# A minibinder against a bacterial HNH nuclease domain-containing protein

The binder covered a mostly helical surface on a bacterial HNH nuclease domain-containing protein. Charged side chains lined one target helix, and beside it lay a nonpolar patch bordered by short strands and loops. The structures described here were computed, and every effect on binding is a prediction rather than a measurement.

Target sequence: MEFSYQDESERWLNDIIENHYEEARQRALSLIDGGHIRATGCIESETRDARRVRFRGKQLHAYRFIYCILNRCAASYDDVVRHRCNNRLCLNPEHLEIGTRGENLMDERDFAANGVVHDLL

Starting binder, 86 residues: GLSKKEKKMLKQVKMLIAAGDKVVKEMHAHRHTMSKGEREFMKRILKSLIKRAESILKAIASGMPEEERRRLAIRLWILRKQYAQQ

Backbone model:
């Protein structure tokens, strides 16, 4: 079967990744650069709620936009980007992961994966 | 504070990161016409830019404000992720 059903989130992200990727990538980097780095490594905007971004006619949480663009991931509405740091304001892509809705991601991988890129500095 | 030499090294890290970003941009722009060999060559360039930037950043890290060091480390982490996608 050459086609698969895609919801509006998947269709939009596929279009962005295929046709507008560099613009989206620069916006994602700009959102990260605009945040404040906390002692925990989290990157936070100065908003009370999780920051939202508007890009090419769609509005979504900045952390979902950042994750999907930097990973070239056309997430569906059933896919949830969540925070390994448990800080919903965080925009640090190192602290982001994806799972399915309702899935329990008490992730043994997170337990084992501490000691990352920070070994460089 | 950084010495004058270390400030020059910091500028070099930033230039290497900018060059890496440009490589990622170019690989995407030509993704449909680039041969496998050309893609592998560009990947080697990107890897070299990342490794050089990381080496220099490590050398000056002790003299840097923590926030600036972490920002550059995050940018290099992003470049590594994008390298892995090529």
């Amino acid at each position: 079967m050459e086609f698969s059903y895609q919801d509006e989130s998947e269709r939009w992200l596929n279009d962005i990744i295929e046709n507008h990727y560099e613009e989206a990538r620069q916006r994602a980097l700009s959102l990260i650069d605009g945040g404040h780095i906390r002692a925990t490594g989290c990157i936070e905007s100065e908003t009370r709620d999780a920051r939202r971004v508007r890009f090419r006619g769609k509005q979504l949480h900045a952390y979902r936009f950042i994750y999907c663009i930097l990973n070239r991931c056309a997430a569906s509405y059933d896919d949830v980007v969540r925070h390994r740091c448990n800080n919903r304001l965080c925009l640090n892509p190192e602290h982001l992961e994806i799972g399915t809705r309702g899935e329990n991601l008490m992730d043994e991988r997170d337990f084992a994966a501490n000691g990352v890129v920070h070994d460089l500095l | 504070g950084l010495s004058k030499k270390e400030k020059k090294m910091l500028k070099q890290v930033k230039m290497l990161i900018a060059a890496g970003d440009k490589v990622v941009k170019e690989m995407h722009a030509h993704r449909h016409t680039m041969s496998k060999g050309e893609r592998e060559f560009m990947k080697r360039i990107l890897k070299s830019l990342i490794k050089r930037a990381e080496s220099i950043l490590k050398a000056i890290a002790s003299g840097m404000p923590e926030e600036e060091r972490r920002r550059l480390a995050i940018r290099l982490w992003i470049l590594r992720k994008q390298y892995a996608q090529q």

Binder helix 1 and the following loop lay against target E18, Y21, E22 and R25. Binder helix 3 ran from target I37 and D33, across L29, L70 and P93, to N71 and R72. Each variant made one substitution in the working design, meaning the best design up to that point.

## Helix 1 and the edge around target D33

The starting binder was altered by H28L, and its predicted grip on the target was greatly loosened. In helix 1, H28 had rested against target Y21 and hydrogen-bonded to target R72. Leucine kept the Y21 contact but could not form the bond, and nearby binder H32 lost its bond to target E18. New contacts between binder K81 and target N71 apparently did not compensate.

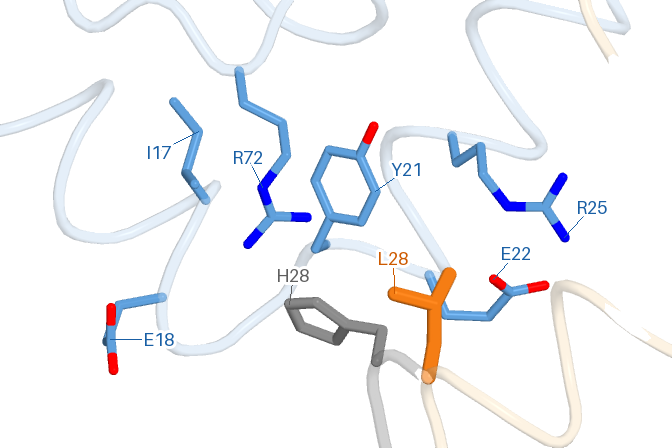
H28L near target I17, E18, Y21, E22, R25 and R72, with the old side chain in gray, the new one in orange and target residues in blue. Throughout, dashed lines are the polar contacts of just the one model drawn; a bond that most other predictions lack is treated as absent in the text.

R71K, in helix 3, was favorable for predicted binding and was carried forward. Lysine kept both of arginine's hydrogen bonds to the target backbone, at D33 and G35, while giving up contact with target I37. Elsewhere, binder H28, I74 and Q82 gained contacts with target I17, P93 and L70, respectively. The smaller cation may have let both helices settle more closely.

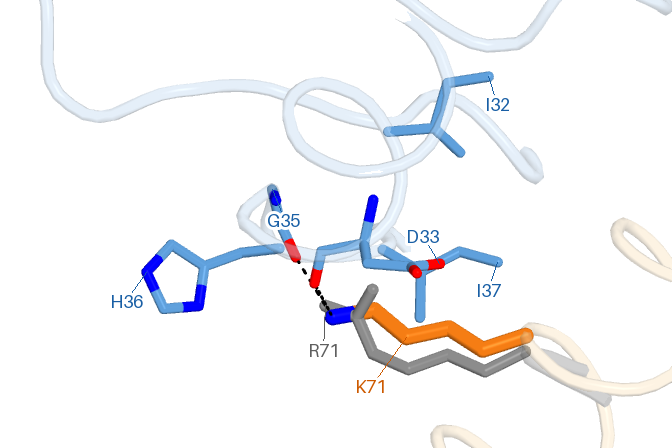
R71K beside target I32, D33, G35, H36 and I37.

With R75K, one turn along helix 3, the binder was predicted to bind far worse. Both residues formed a salt bridge with target D33, but only arginine also lay against target L29. Binder H28 and I74 lost their contacts with target I17 and P93 as well. Charge alone seemed insufficient here, perhaps because arginine's longer, flatter side chain could serve the acid and the leucine together.

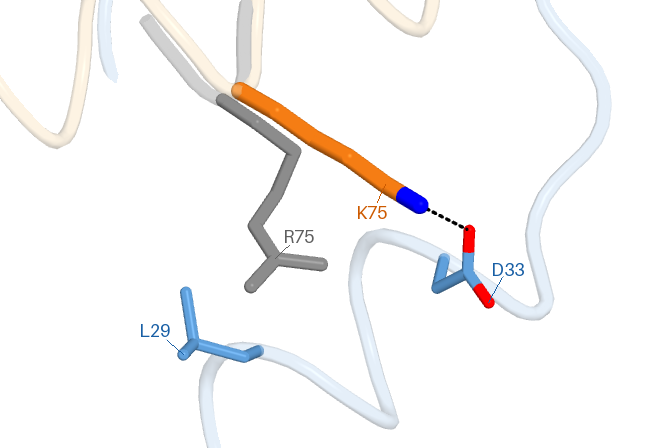
R75K beside target L29 and D33.

M15A, in helix 1, tightened the modelled grip and joined R71K in the working design. Neither methionine nor alanine made steady contact with the target, so the contacts did not explain the gain. Alanine's strong preference for helices was one possible reason.

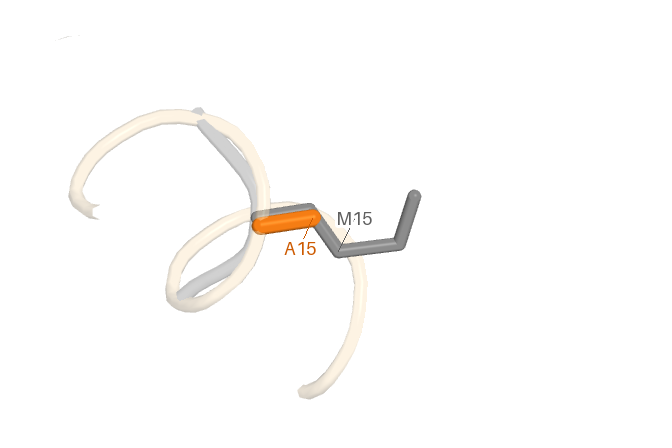
M15A on the binder, with no target residue close enough to be drawn.

## Around target P93 and E18

W77R, in helix 3, was predicted to be unfavorable for binding. Tryptophan had covered target P93 and E94, whereas arginine left P93 and formed a salt bridge with E94. Binder H28 also lost hold of target I17, and binder Q82 of the target L70 backbone. In this working design, the new charge pair apparently fell short of repaying those losses.

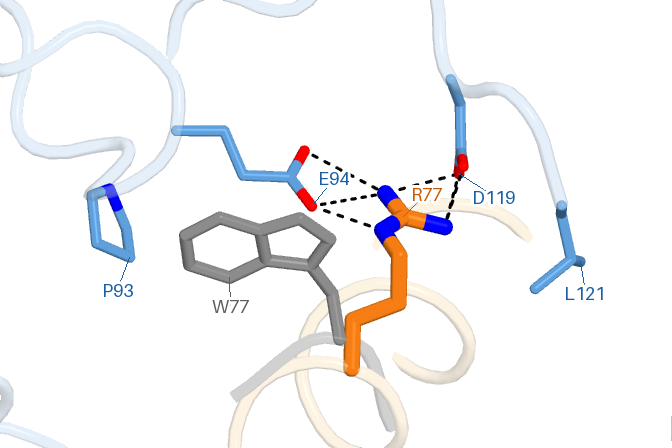
W77R with target P93, E94, D119 and L121.

When H28D was made, the computed binding was far worse. Aspartate stayed against target Y21 and formed a salt bridge with target R72, but it lost histidine's packing and backbone hydrogen bond at target I17. Together with the leucine result, this suggested that the site preferred a ring able to pack and hydrogen-bond at once.

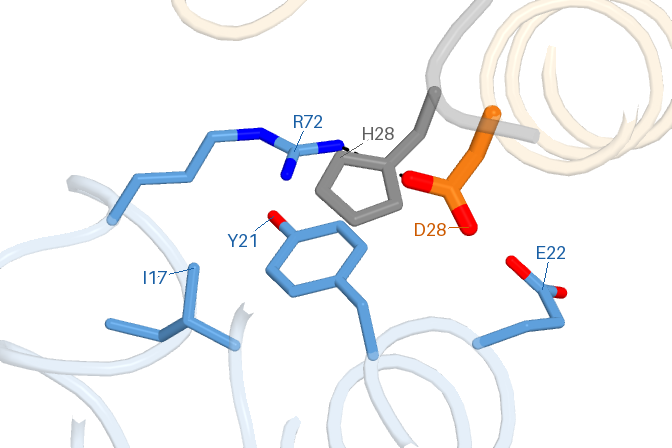
H28D among target I17, Y21, E22 and R72.

The loop after helix 1 was altered by R31G, which greatly loosened the predicted grip. Arginine had held target E18 through a salt bridge, packing and a hydrogen bond to its backbone. Glycine made no lasting contact, the binder shifted on the target, and binder H28 and H32 let go of target I17 and E18, respectively. R31 probably anchored this end of the interface, although glycine's flexibility could also have contributed.

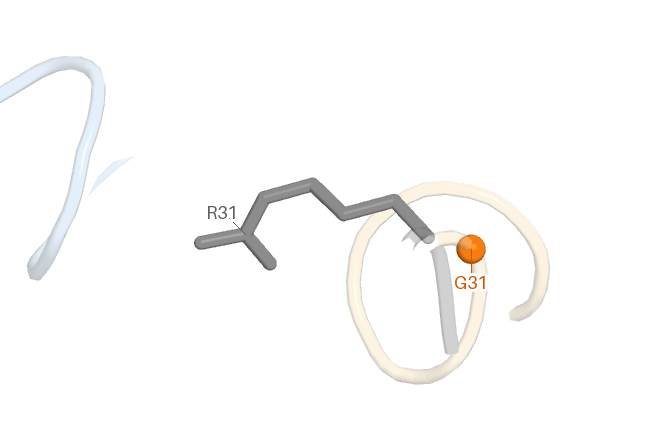
R31G, with the old binder laid onto the new pose and no target residue near enough to be drawn.

W77F was strongly unfavorable for predicted binding. Tryptophan had spanned target P93 and E94, but the phenylalanine variant could not be placed reliably on the target, so its contacts offered no explanation. A smaller ring might have covered the site poorly while lacking the salt bridge available to arginine.

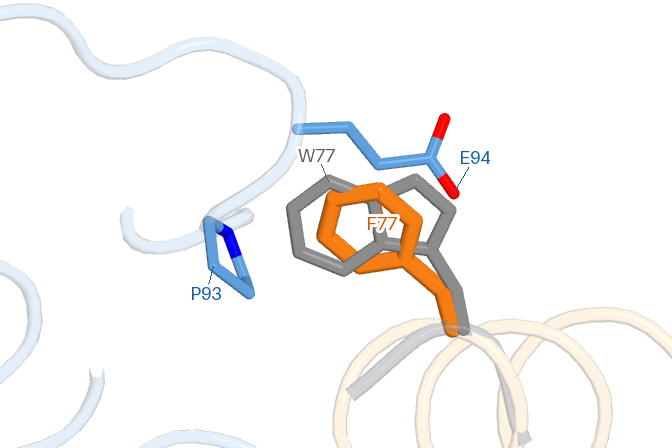
W77F beside target P93 and E94.

## Around target N71 and the charged helix

With Q85M, near the end of helix 3, the binder was expected to bind worse. Glutamine had touched target N71 and hydrogen-bonded to the backbone of target L70. Methionine lay against target N71 and R72 but could not donate that bond, which may have mattered in this working design.

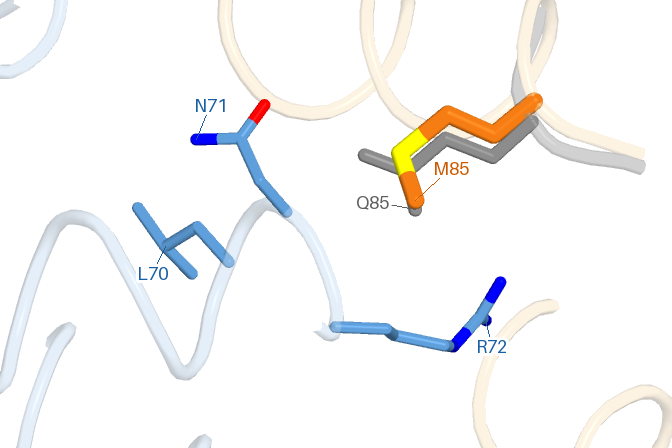
Q85M beside target L70, N71 and R72.

The binder was altered by K25L in helix 1, and its predicted grip was tightened. Lysine had touched only target E22, while leucine fitted against target Y21, E22 and R25. Binder D21, H28 and Q85 also added contacts with target R25, R72 and N71, respectively. The tyrosine ring and the carbon stems of the charged residues probably offered leucine a nonpolar seat. The working design now carried M15A, K25L and R71K.

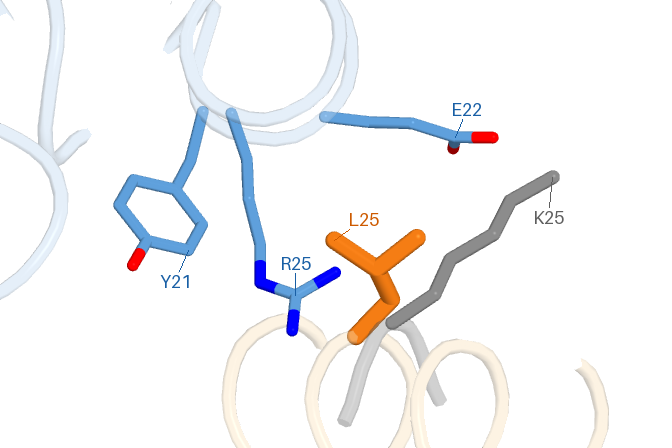
K25L against target Y21, E22 and R25.

H32K, in the binder loop, was about neutral for predicted binding and was not kept. A salt bridge to target E18 replaced histidine's hydrogen bond, but binder R31 lost its packing and backbone bond to that same glutamate. Gain and loss may have cancelled as the two cations shared one partner.

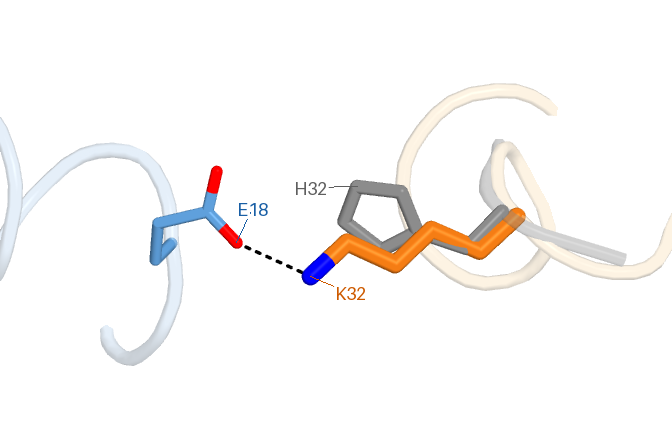
H32K beside target E18.

When Q85M was made again, now alongside binder L25, the binder was predicted to bind about equally well. Methionine again lay against target N71 and R72, giving up hydrogen bonds to both and to the target L70 backbone. The better packing of helix 1 may have made these bonds less important. The working design retained glutamine.

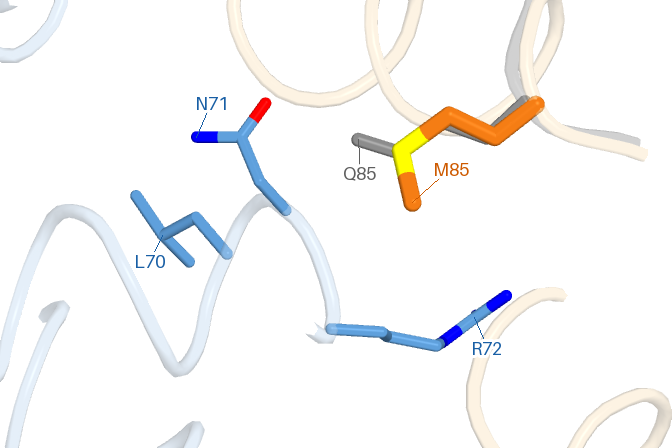
Q85M with target L70, N71 and R72.

## Target P93 and the face around Y21 and R25

W77R was also repeated in the L25 design, where it left the modelled grip about as it was and was not adopted. Arginine again traded contact with target P93 for a salt bridge to E94. This time binder H28 held on to target I17, although H28 and Q85 shed other contacts. The cost of the substitution therefore seemed to depend on the rest of the interface.

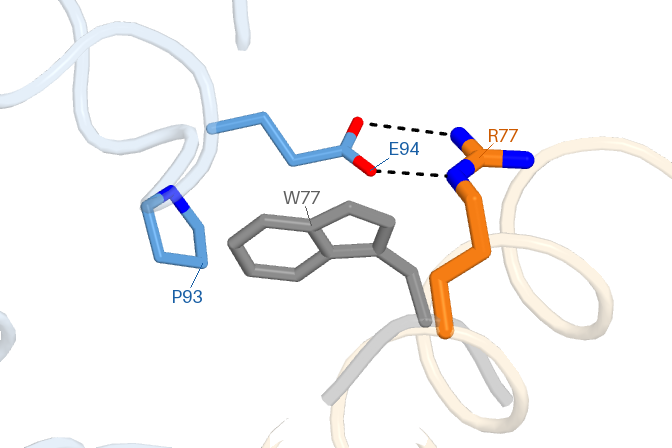
W77R beside target P93 and E94.

Q82E, in helix 3, was roughly neutral for computed binding. Glutamine had hydrogen-bonded to target Y21, R25 and the L70 backbone, and glutamate replaced these bonds with a salt bridge to target R25. The charge pair appeared to be a fair exchange for the neutral network, and Q82 stayed.

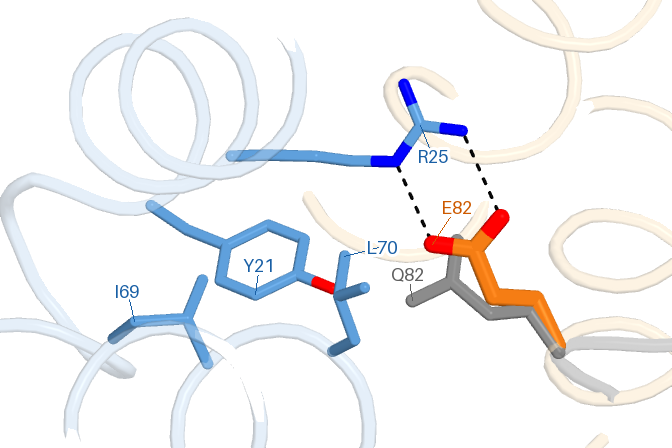
Q82E among target Y21, R25, I69 and L70.

With V24A, in helix 1, the binder was expected to bind about as well as before. Valine had rested on target R25, which alanine only grazed. That contact probably contributed little, perhaps because binder D21 and L25 also engaged the arginine. The working design was unchanged.

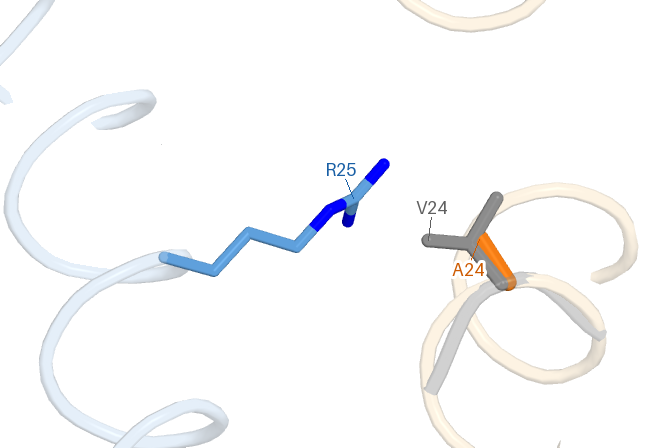
V24A beside target R25.

## Target R72 and its neighbors

The end of helix 3 was altered by Q85L, which kept the predicted grip much as it was and was not carried forward. Leucine still touched target N71 but made none of glutamine's hydrogen bonds, and binder H28 lost its contacts with target R72. As with methionine, the polar bonds at this end seemed dispensable once binder L25 was present.

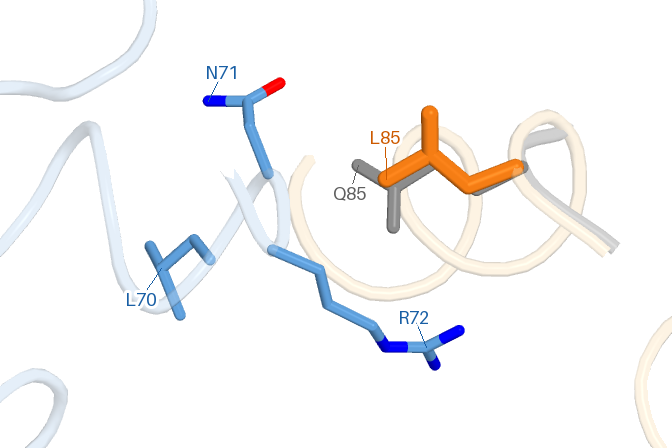
Q85L beside target L70, N71 and R72.

H28L, repeated in the current working design, was strongly unfavorable for predicted binding. Leucine lay against target Y21 and R72 but lost all contact with target I17 and the hydrogen bond to R72. Binder R31 and H32 also lost contacts with target E18. Because Q85L had shed the H28 bond to target R72 without a clear penalty, the wider disturbance around target I17 and E18 was the likelier cause here.

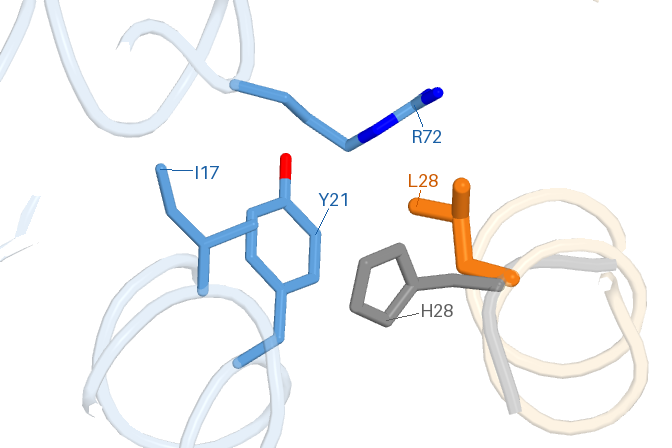
H28L among target I17, Y21 and R72.

When L25M was made, the binder was predicted to bind about equally well, and leucine was retained. Methionine reached the same target residues, Y21, E22 and R25, although binder H28 and Q85 each lost a contact. Either nonpolar side chain seemed to fill this seat better than lysine had.

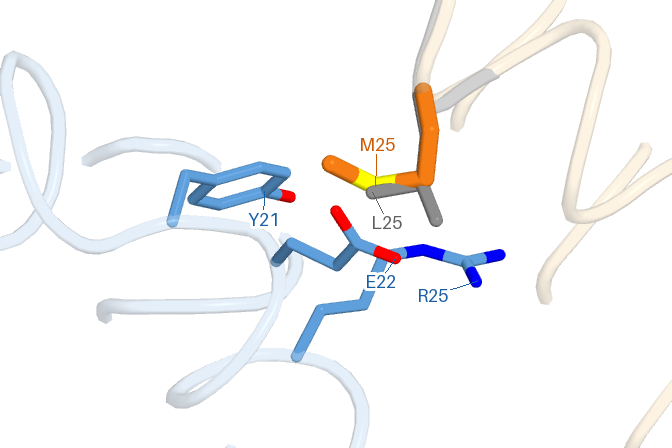
L25M against target Y21, E22 and R25.

## The whole interface

The best design combined M15A, K25L and R71K. It was predicted to bind far better than the starting binder, and its interface was modelled with confidence.

Final binder: GLSKKEKKMLKQVKALIAAGDKVVLEMHAHRHTMSKGEREFMKRILKSLIKRAESILKAIASGMPEEERRKLAIRLWILRKQYAQQ

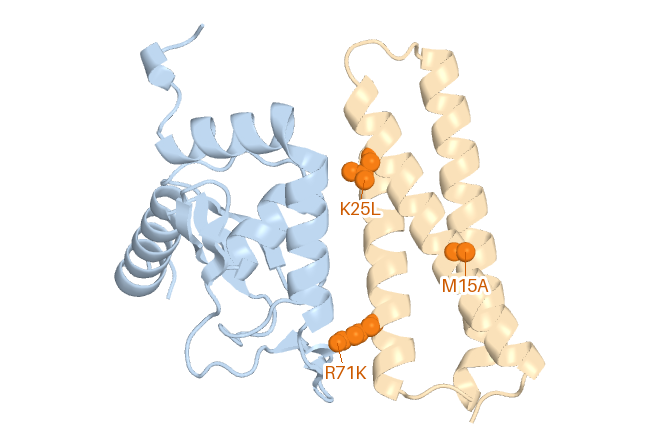
The final complex, with the target in pale blue, the binder in pale orange and the side chains that differ from the start as orange spheres.

The predictions favored a binder held at both ends of this surface. At one end, they called for histidine at binder position 28, against target I17 and Y21, and arginine at 31, on target E18. Along helix 3, they favored lysine at 71 for the target backbone at D33 and G35, arginine at 75 for target L29 and D33, and tryptophan at 77 over target P93 and E94. Binder I74 and I78 covered nonpolar target residues but were never varied. Leucine or methionine suited binder position 25, and alanine was preferred to methionine at 15, away from the target.

With L25 present, the predictions tolerated the substitutions tried at binder positions 24, 32, 82 and 85, as well as arginine at 77. They argued against leucine or aspartate at 28, glycine at 31, lysine at 75 and phenylalanine at 77. No variant that traded packing or hydrogen bonds for a new salt bridge improved predicted binding.